Mutating a helical minibinder against a MarR family regulator

The starting design is an 84-residue minibinder with four helices, modelled against a MarR family transcriptional regulator from Hyphomicrobiales. Binding throughout comes from structure prediction, so every pose and outcome is computed and none is measured.

Target sequence: MAREDATFLVLNGSHLKKMATAEEIAAAVGVASDVAAECLAAAVERGWAMNLEGKYLVVPDGTAQVHRSYAELYEPLRREGALPAWYARFEALNDQFIKAVSDWQKSDGDAKAEAKILKIAERLIKAIRDIVPTIPRYENYVRRFASGVARVDRGERDYVCGPTIDSVHTVWFEFHEDILSVLGRPRDV

Starting binder: QKMNKYQKEIIAIFEELLEAKESGNYTQKDFAEFVERFHKVIYKFYFEKDAPDAYFYDDNPEYREAMDEIFAKFEEVKKKRKKR

Folding the sequences together gives this model.
């Protein structure tokens, strides 16, 4: 039985997306839109989030609550060698991804650079699957990455790096913050 | 304990939005542009590689205080629009 309840999933999803509608948050974390809306309304009442014209953002007290929840949920994983070792391997993928995105942007969207980004994203998908048994909710990242890759393959080029949609780069950013928070670490790159 | 450049930029764009709402020259296009600018600031974190640790998780008291004050002002504006 997963210990990540809807309150955590929705507040954390809001925190990771930084500024998003209830619908966007619901889709990102895999809950019904009305469940997300109820959790966000409760978060606003608690002083954890703000509703800015339909876009929700987590405020500092909510950020503190998210961090407390990560500690409560994932502290045992921080001491084990398997997840930290996994993260060390992720760091190499992250370096490659950052470089590939930079090359893609400098080349104004070169097809070779784009293909490299997608290949790196697929390698991350495989790597995340190795830790899904440990963190079952990470299956959602697998689906979101796969969806972004598929959209780019169909020619939707905004899904490489578009900052306001579920682009490959945006999902990568959210995942990176997520795994760092699981490990209790500050962002390192 | 100084705010990083990304935190300072976030404060600035929220202050611009607040001014627009207070001036009465506020449109949905202005809000959409604000949302895009906000996300582009976060996005720079990945591109510049000199982005500070804990961008929005940082326990920076100066940033917290600034954002708390900004959010309080947004709540004041909201209450005035709902005033009976």
């Amino acid at each position: 039985m997963a210990r990540e309840d809807a309150t955590f999933l929705v507040l954390n999803g809001s925190h990771l997306k930084k500024m998003a509608t209830a619908e966007e948050i619901a889709a990102a974390v895999g809950v019904a839109s009305d469940v997300a809306a109820e959790c966000l309304a409760a978060a606003v009442e608690r002083g954890w989030a703000m509703n800015l014209e339909g876009k929700y953002l987590v405020v500092p007290d909510g950020t503190a609550q998210v961090h407390r929840s990560y500690a409560e949920l994932y502290e045992p994983l921080r001491r084990e060698g398997a997840l930290p070792a996994w993260y060390a391997r992720f760091e190499a993928l992250n370096d490659q991804f950052i470089k590939a995105v930079s090359d893609w942007q400098k080349s104004d969207g070169d097809a070779k650079a784009e293909a490299k980004i997608l290949k790196i994203a697929e390698r991350l998908i495989k790597a995340i699957r190795d830790i899904v048994p440990t963190i079952p909710r990470y299956e959602n990242y697998v689906r979101r990455f796969a969806s972004g890759v598929a959209r780019v393959d169909r020619g939707e080029r905004d899904y490489v790096c578009g900052p306001t949609i579920d682009s490959v780069h945006t999902v990568w950013f959210e995942f990176h913050e997520d795994i760092l928070s699981v490990l209790g670490r500050p962002r390192d790159v | 304990q100084k705010m990083n450049k990304y935190q300072k930029e976030i404060i600035a764009i929220f202050e611009e939005l607040l001014e627009a709402k207070e001036s009465g020259n506020y449109t949905q296009k202005d809000f959409a542009e604000f949302v895009e600018r906000f996300h582009k600031v976060i996005y720079k974190f990945y591109f510049e590689k000199d982005a500070p640790d804990a961008y929005f998780y940082d326990d920076n008291p100066e940033y917290r205080e600034a954002m708390d004050e900004i959010f309080a002002k947004f709540e004041e504006v909201k209450k005035k629009r709902k005033k009976r």

Mutations are always in the binder, and residues belong to the binder unless labelled as target. Helix 2 runs along the interface, from F31 and F34 at target L52, past F38 and H39 at target M19, to Y43, Y46 and F47 around target H169 and F173. On helix 1, F14 touches target L57 and K21 forms a salt bridge with target E53. On helix 4, F71 and F74 lie against target M50.

Round 1 tries Y43V, and predicted binding is about unchanged. The tyrosine hydrogen bonds to target H169 and the backbone of target C161, while valine only touches target P163. Those bonds seem dispensable, or are offset by new contacts from E36, K40 and F47. The starting design stays.

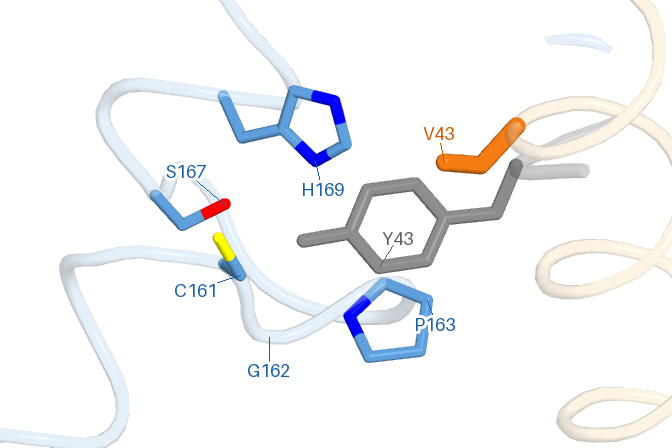
Y43V near target C161, P163 and H169, with the old side chain gray, the new one orange and target residues blue. Dashes in these pictures mark polar contacts in a single prediction; the discussion ignores those that don't recur across predictions.

In round 2, F34N is predicted to weaken binding greatly, and the model can no longer place the binder reliably. F34 rests on target M19 and L52 in mid-helix. A small polar amide is probably a poor substitute for a ring on that greasy surface.

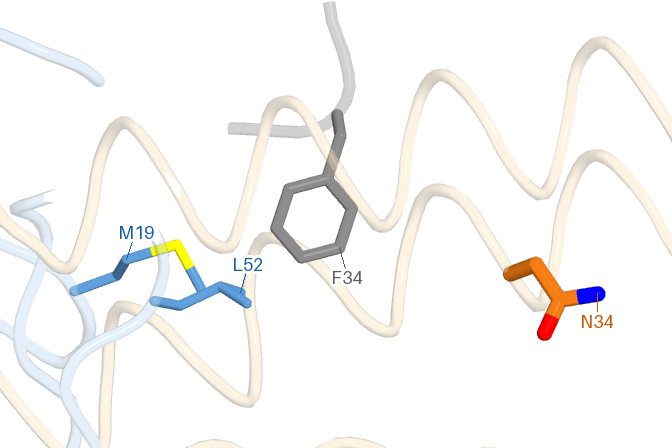
F34N overlaid on the earlier pose, beside target M19 and L52.

Round 3 makes A51G, which is predicted to strengthen binding and becomes the best design so far. Neither residue keeps contact with the target, but the binder shifts: Y46 reaches target K18, and F47 reaches target S102 and F173. Glycine may let the loop after helix 2 settle differently.

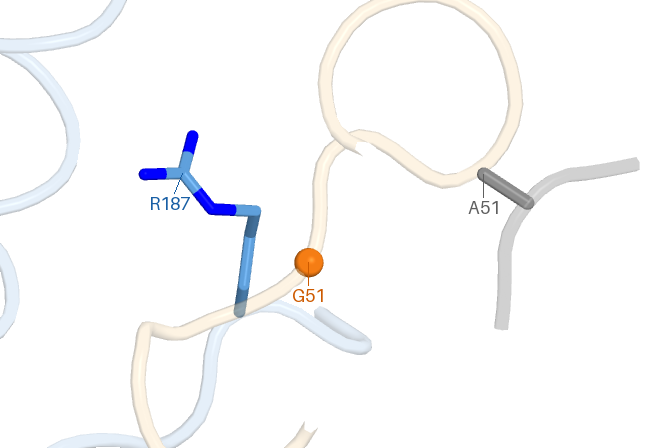
A51G near target R187, with the old binder overlaid on the new pose.

Y26W+Y43F+F71P, in round 4, weakens predicted binding. The loop residue at 26 loses its hydrogen bond to target E53, and removing the Y43 hydroxyl costs the bonds it now makes to target Q105 and H169. Proline keeps target M50 but gives up target L57 and V59, and may also distort helix 4. Any of these could contribute.

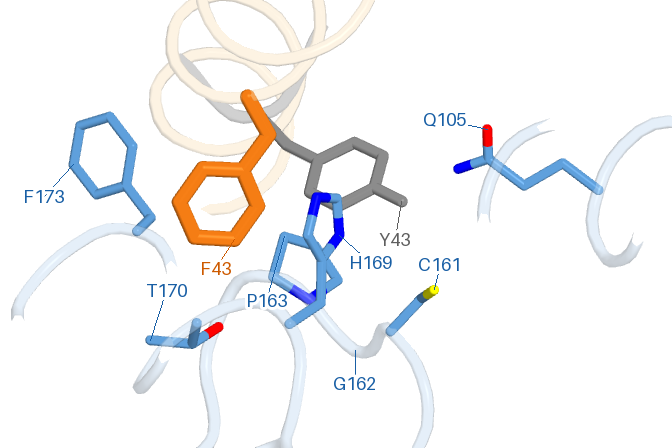
Y43F among target Q105, P163, H169 and F173.

Round 5 combines F31W+F38Q+Y46W, and predicted binding falls sharply, with no dependable pose. Beforehand, F31 covers target L52, E53 and K55, F38 covers target K18 and M19, and Y46 hydrogen bonds to target E177. Crowding from the tryptophans or lost hydrophobic surface at 38 could be responsible.

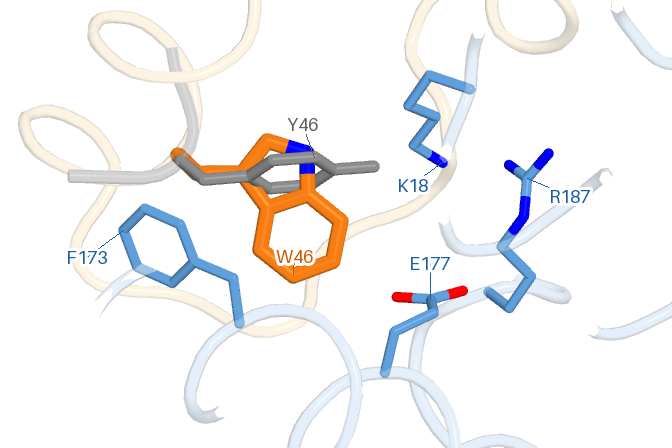
Y46W near target K18, F173, E177 and R187.

For F31R+F47M+R64Q in round 6, the prediction is much weaker binding and an uncertain placement. Both ends of helix 2 lose a ring, one from target L52 and one from target V101 and F173, while R64 had touched target P60. The individual effects cannot be separated.

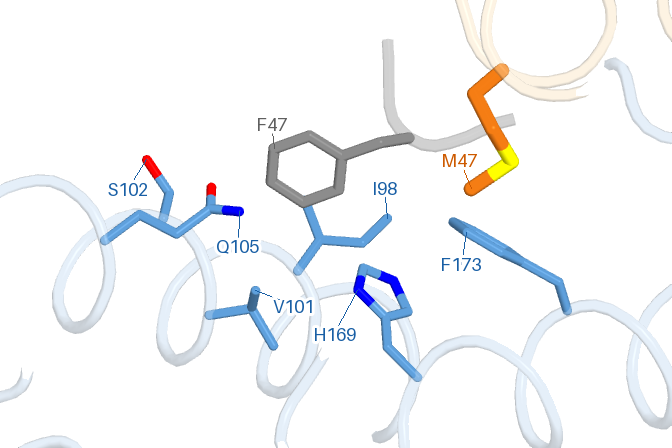
F47M overlaid on the earlier pose, near target V101, H169 and F173.

Round 7, D50E+P52F+F71W, is predicted to weaken binding. In the loop, D50 has a hydrogen bond to target H176 and a salt bridge to target R187, and the longer glutamate keeps neither, suggesting that reach matters as well as charge. F52 finds no lasting partner, and W71 loses target V59 despite its size.

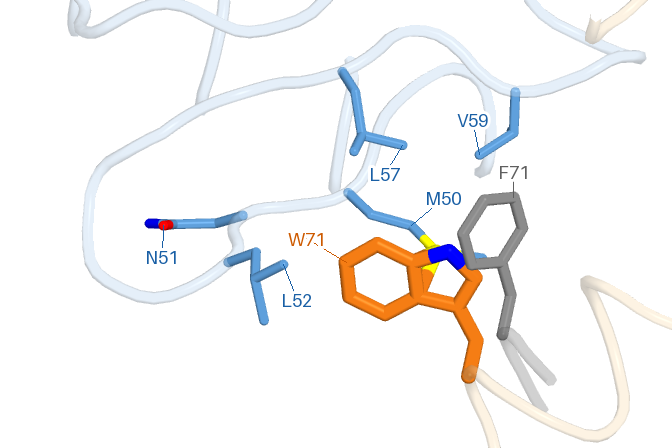
F71W beside target M50, L57 and V59.

With F14L+Y26K+Y46H in round 8, predicted binding drops. Leucine keeps target L57 but not target M19, lysine fails to engage target E53 despite the opposite charge, and histidine holds only target F173. The binder also moves, taking F34 off its patch, so the loss may be partly indirect.

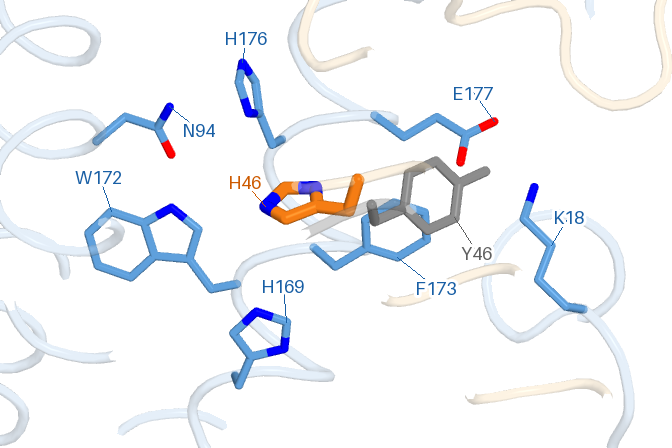
Y46H near target K18, F173 and E177.

Round 9 brings F14Q+K40L+F47Y, predicted to weaken binding severely and leaving no trustworthy pose. F14 had bridged target M19 and L57, K40 lay against target P163, and F47 sat by target V101 and H169. Putting a polar group on the nonpolar patch under 14 is one plausible cause, though untested alone.

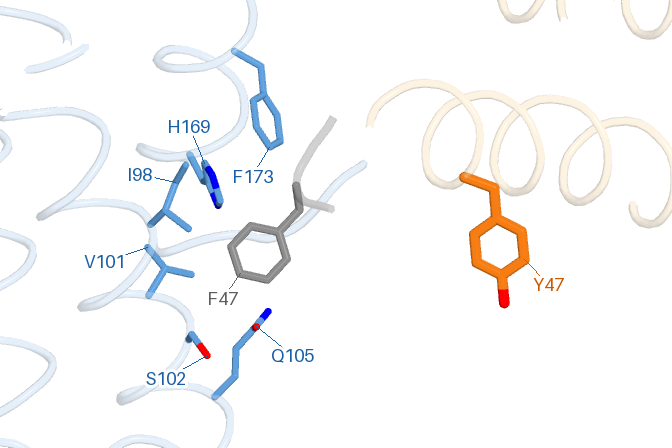
F47Y overlaid on the earlier pose, near target V101, S102 and H169.

In round 10, F34R+F38L+D50N gives weaker predicted binding. Arginine leaves target M19 and L52, leucine keeps target M19 but loses target K18, and neutral N50 drops the links to target H176 and R187. The pose shifts as well. The result fits a preference for phenylalanine at 34 without isolating it.

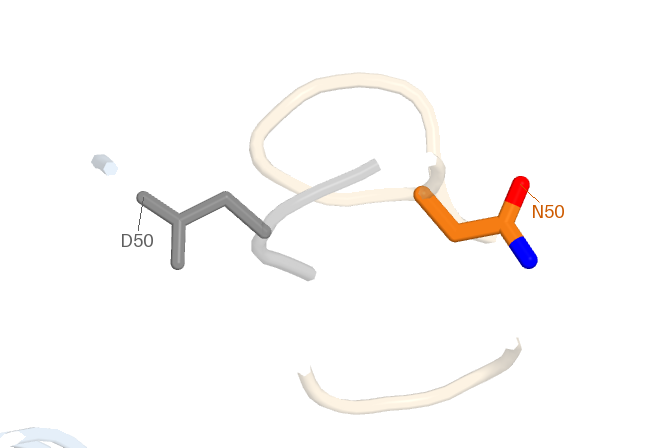
D50N, with the old binder overlaid on the new pose and no target residue close enough to draw.

Y43N+F47D+F71Y, round 11, is predicted to strengthen binding, and all three carry into the best design so far. N43 lies against target H169 and F173, while D47 gives up target V101 and S102 but hydrogen bonds to target H169. Small polar groups may suit the surroundings of that histidine. Y71 keeps target M50, L57 and V59 and adds target P60. The credit belongs to the set.

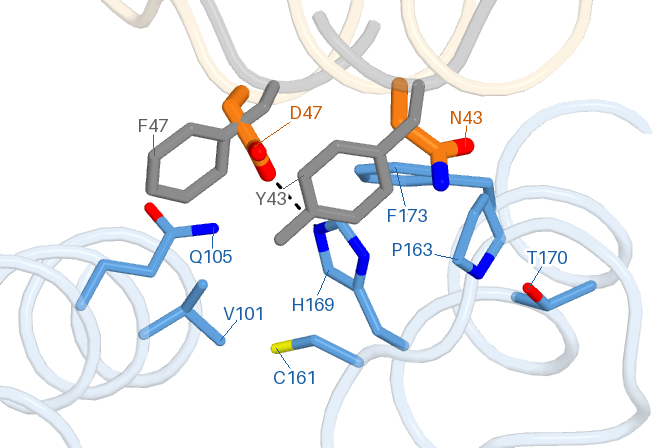
Y43N+F47D near target Q105, H169 and F173.

Round 12 tests F31D+Y71H+F74Y, with little change in predicted binding, so it is not kept. Aspartate merely grazes target K55, abandoning target L52 and E53, and H71 loses target L57 and P60. New hydrogen bonds may compensate, from Y74 to the backbone of target N51 and from D58 to target H15 and T63.

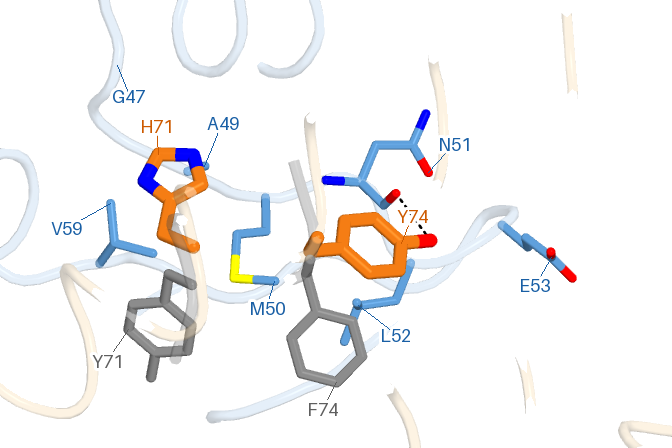
Y71H+F74Y around target M50, N51, L52 and V59.

A54L in round 13 leaves predicted binding about where it was and is set aside. Neither side chain at this helix 3 position stays in touch with the target, so the added bulk apparently has nothing to grip.

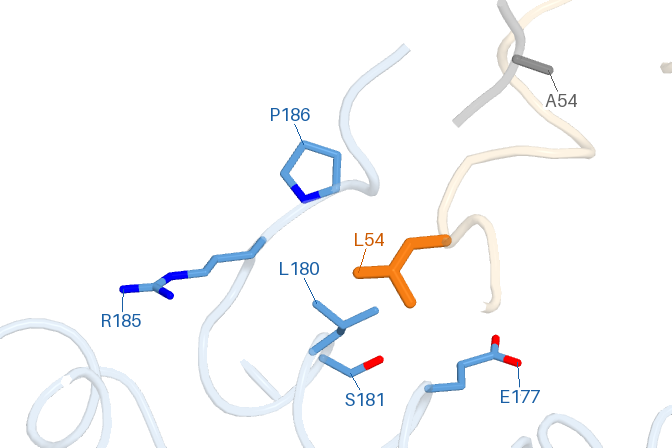
A54L near target L180, S181 and P186, with the old binder overlaid on the new pose.

Round 14, F34Y+Y46W+D68Y, is predicted to weaken binding. Y68 turns a glancing touch on target P60 into real packing and hydrogen bonds to target D61, while W46 stays on target F173. However, Y34 comes off target M19 and L52, hinting that even an added hydroxyl is unwelcome there.

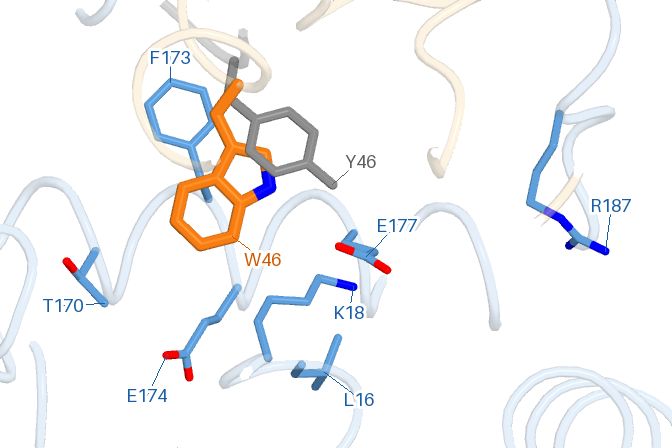
Y46W near target K18, F173 and E177.

Y46R alone, in round 15, makes no clear difference to predicted binding and is not retained. Arginine keeps the tyrosine's contact with target F173 and adds a salt bridge to target E177, but also sits close to positively charged target K18. Attraction and repulsion may roughly cancel.

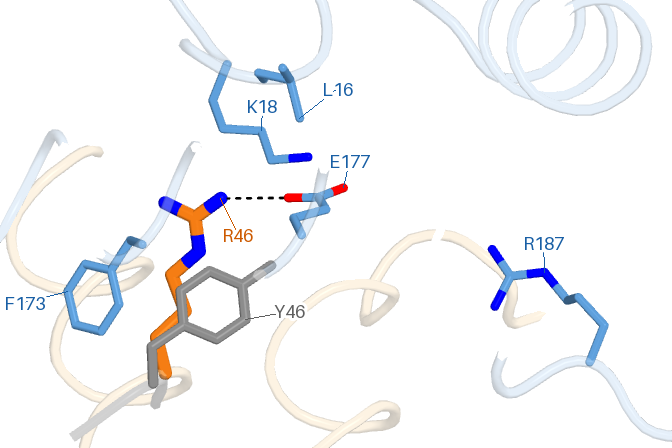
Y46R among target K18, F173 and E177.

In round 16, H39I+I42Q+Y46M is predicted to weaken binding drastically, and no convincing complex emerges. H39 had hydrogen bonded to the backbone of target M19 while touching target P163 and T164, and isoleucine cannot make that bond. This is a reasonable suspect, since I42 had no lasting contact and Y46 touched only target F173, but it is not isolated.

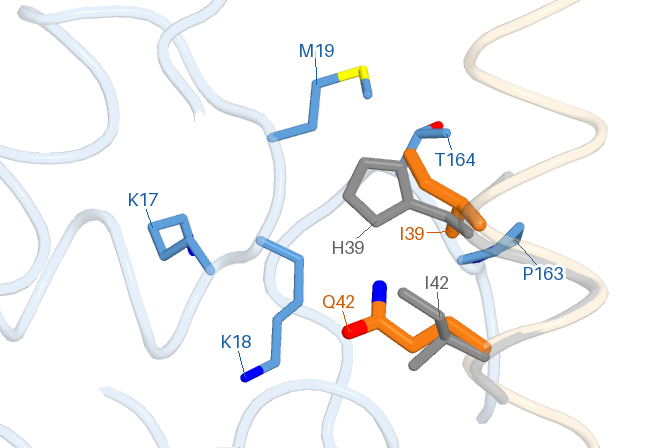
H39I+I42Q overlaid on the earlier pose, near target K18, M19 and P163.

Round 17 applies Y46R+D58E+D68N, which is predicted to strengthen binding and becomes the best design so far. R46 again pairs with target E177 near target K18. On helix 3, where D58 had no stable partner, E58 hydrogen bonds to target H15 and forms a salt bridge with target K18, though it lies near target E177. Each new charge may thus ease the other's repulsion. N68 settles against target P60, Y55 gains target F173 and H176, and D50 bonds to target N94. Since Y46R alone was neutral, the gain seems to need at least one companion.

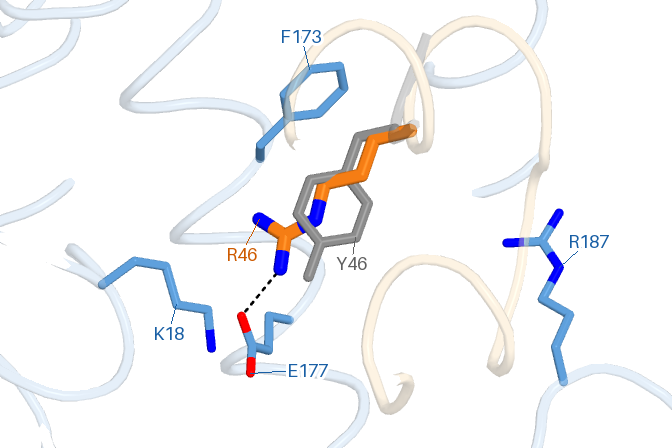
Y46R beside target K18, F173, E177 and R187.

That design is the best overall. It carries Y43N+Y46R+F47D+A51G+D58E+D68N+F71Y, has a confidently modelled interface, and is predicted to bind far better than the start.

Final binder: QKMNKYQKEIIAIFEELLEAKESGNYTQKDFAEFVERFHKVINKFRDEKDGPDAYFYEDNPEYREAMNEIYAKFEEVKKKRKKR

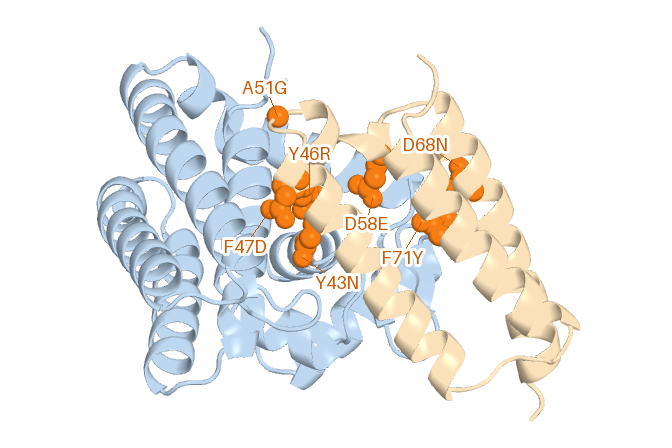
The final complex, with the target pale blue, the binder pale orange and side chains that differ from the start as orange spheres.

For this target, the predictions favor hydrophobic cover over target M19, M50, L52 and L57. Phenylalanine at 34 has the clearest support. F14, F38 and the backbone hydrogen bond from H39 also look worth keeping, although they were only changed in combinations. Position 71 suits a phenylalanine or tyrosine spanning target M50 to V59, with a ring at 74 alongside. Position 31 can give up its ring, at least when other contacts are gained.

Around target H169 and F173, the predictions favor small polar residues at 43 and 47, introduced together with Y71. The charged pair of target K18 and E177 is best met by a complementary pair, E58 and R46, and glycine is preferred to alanine at loop position 51. They argue against polar or charged replacements at 34 and against swapping out D50, whose substitutes lost its polar links, and they show no reward for extra bulk at 54, where it reaches nothing.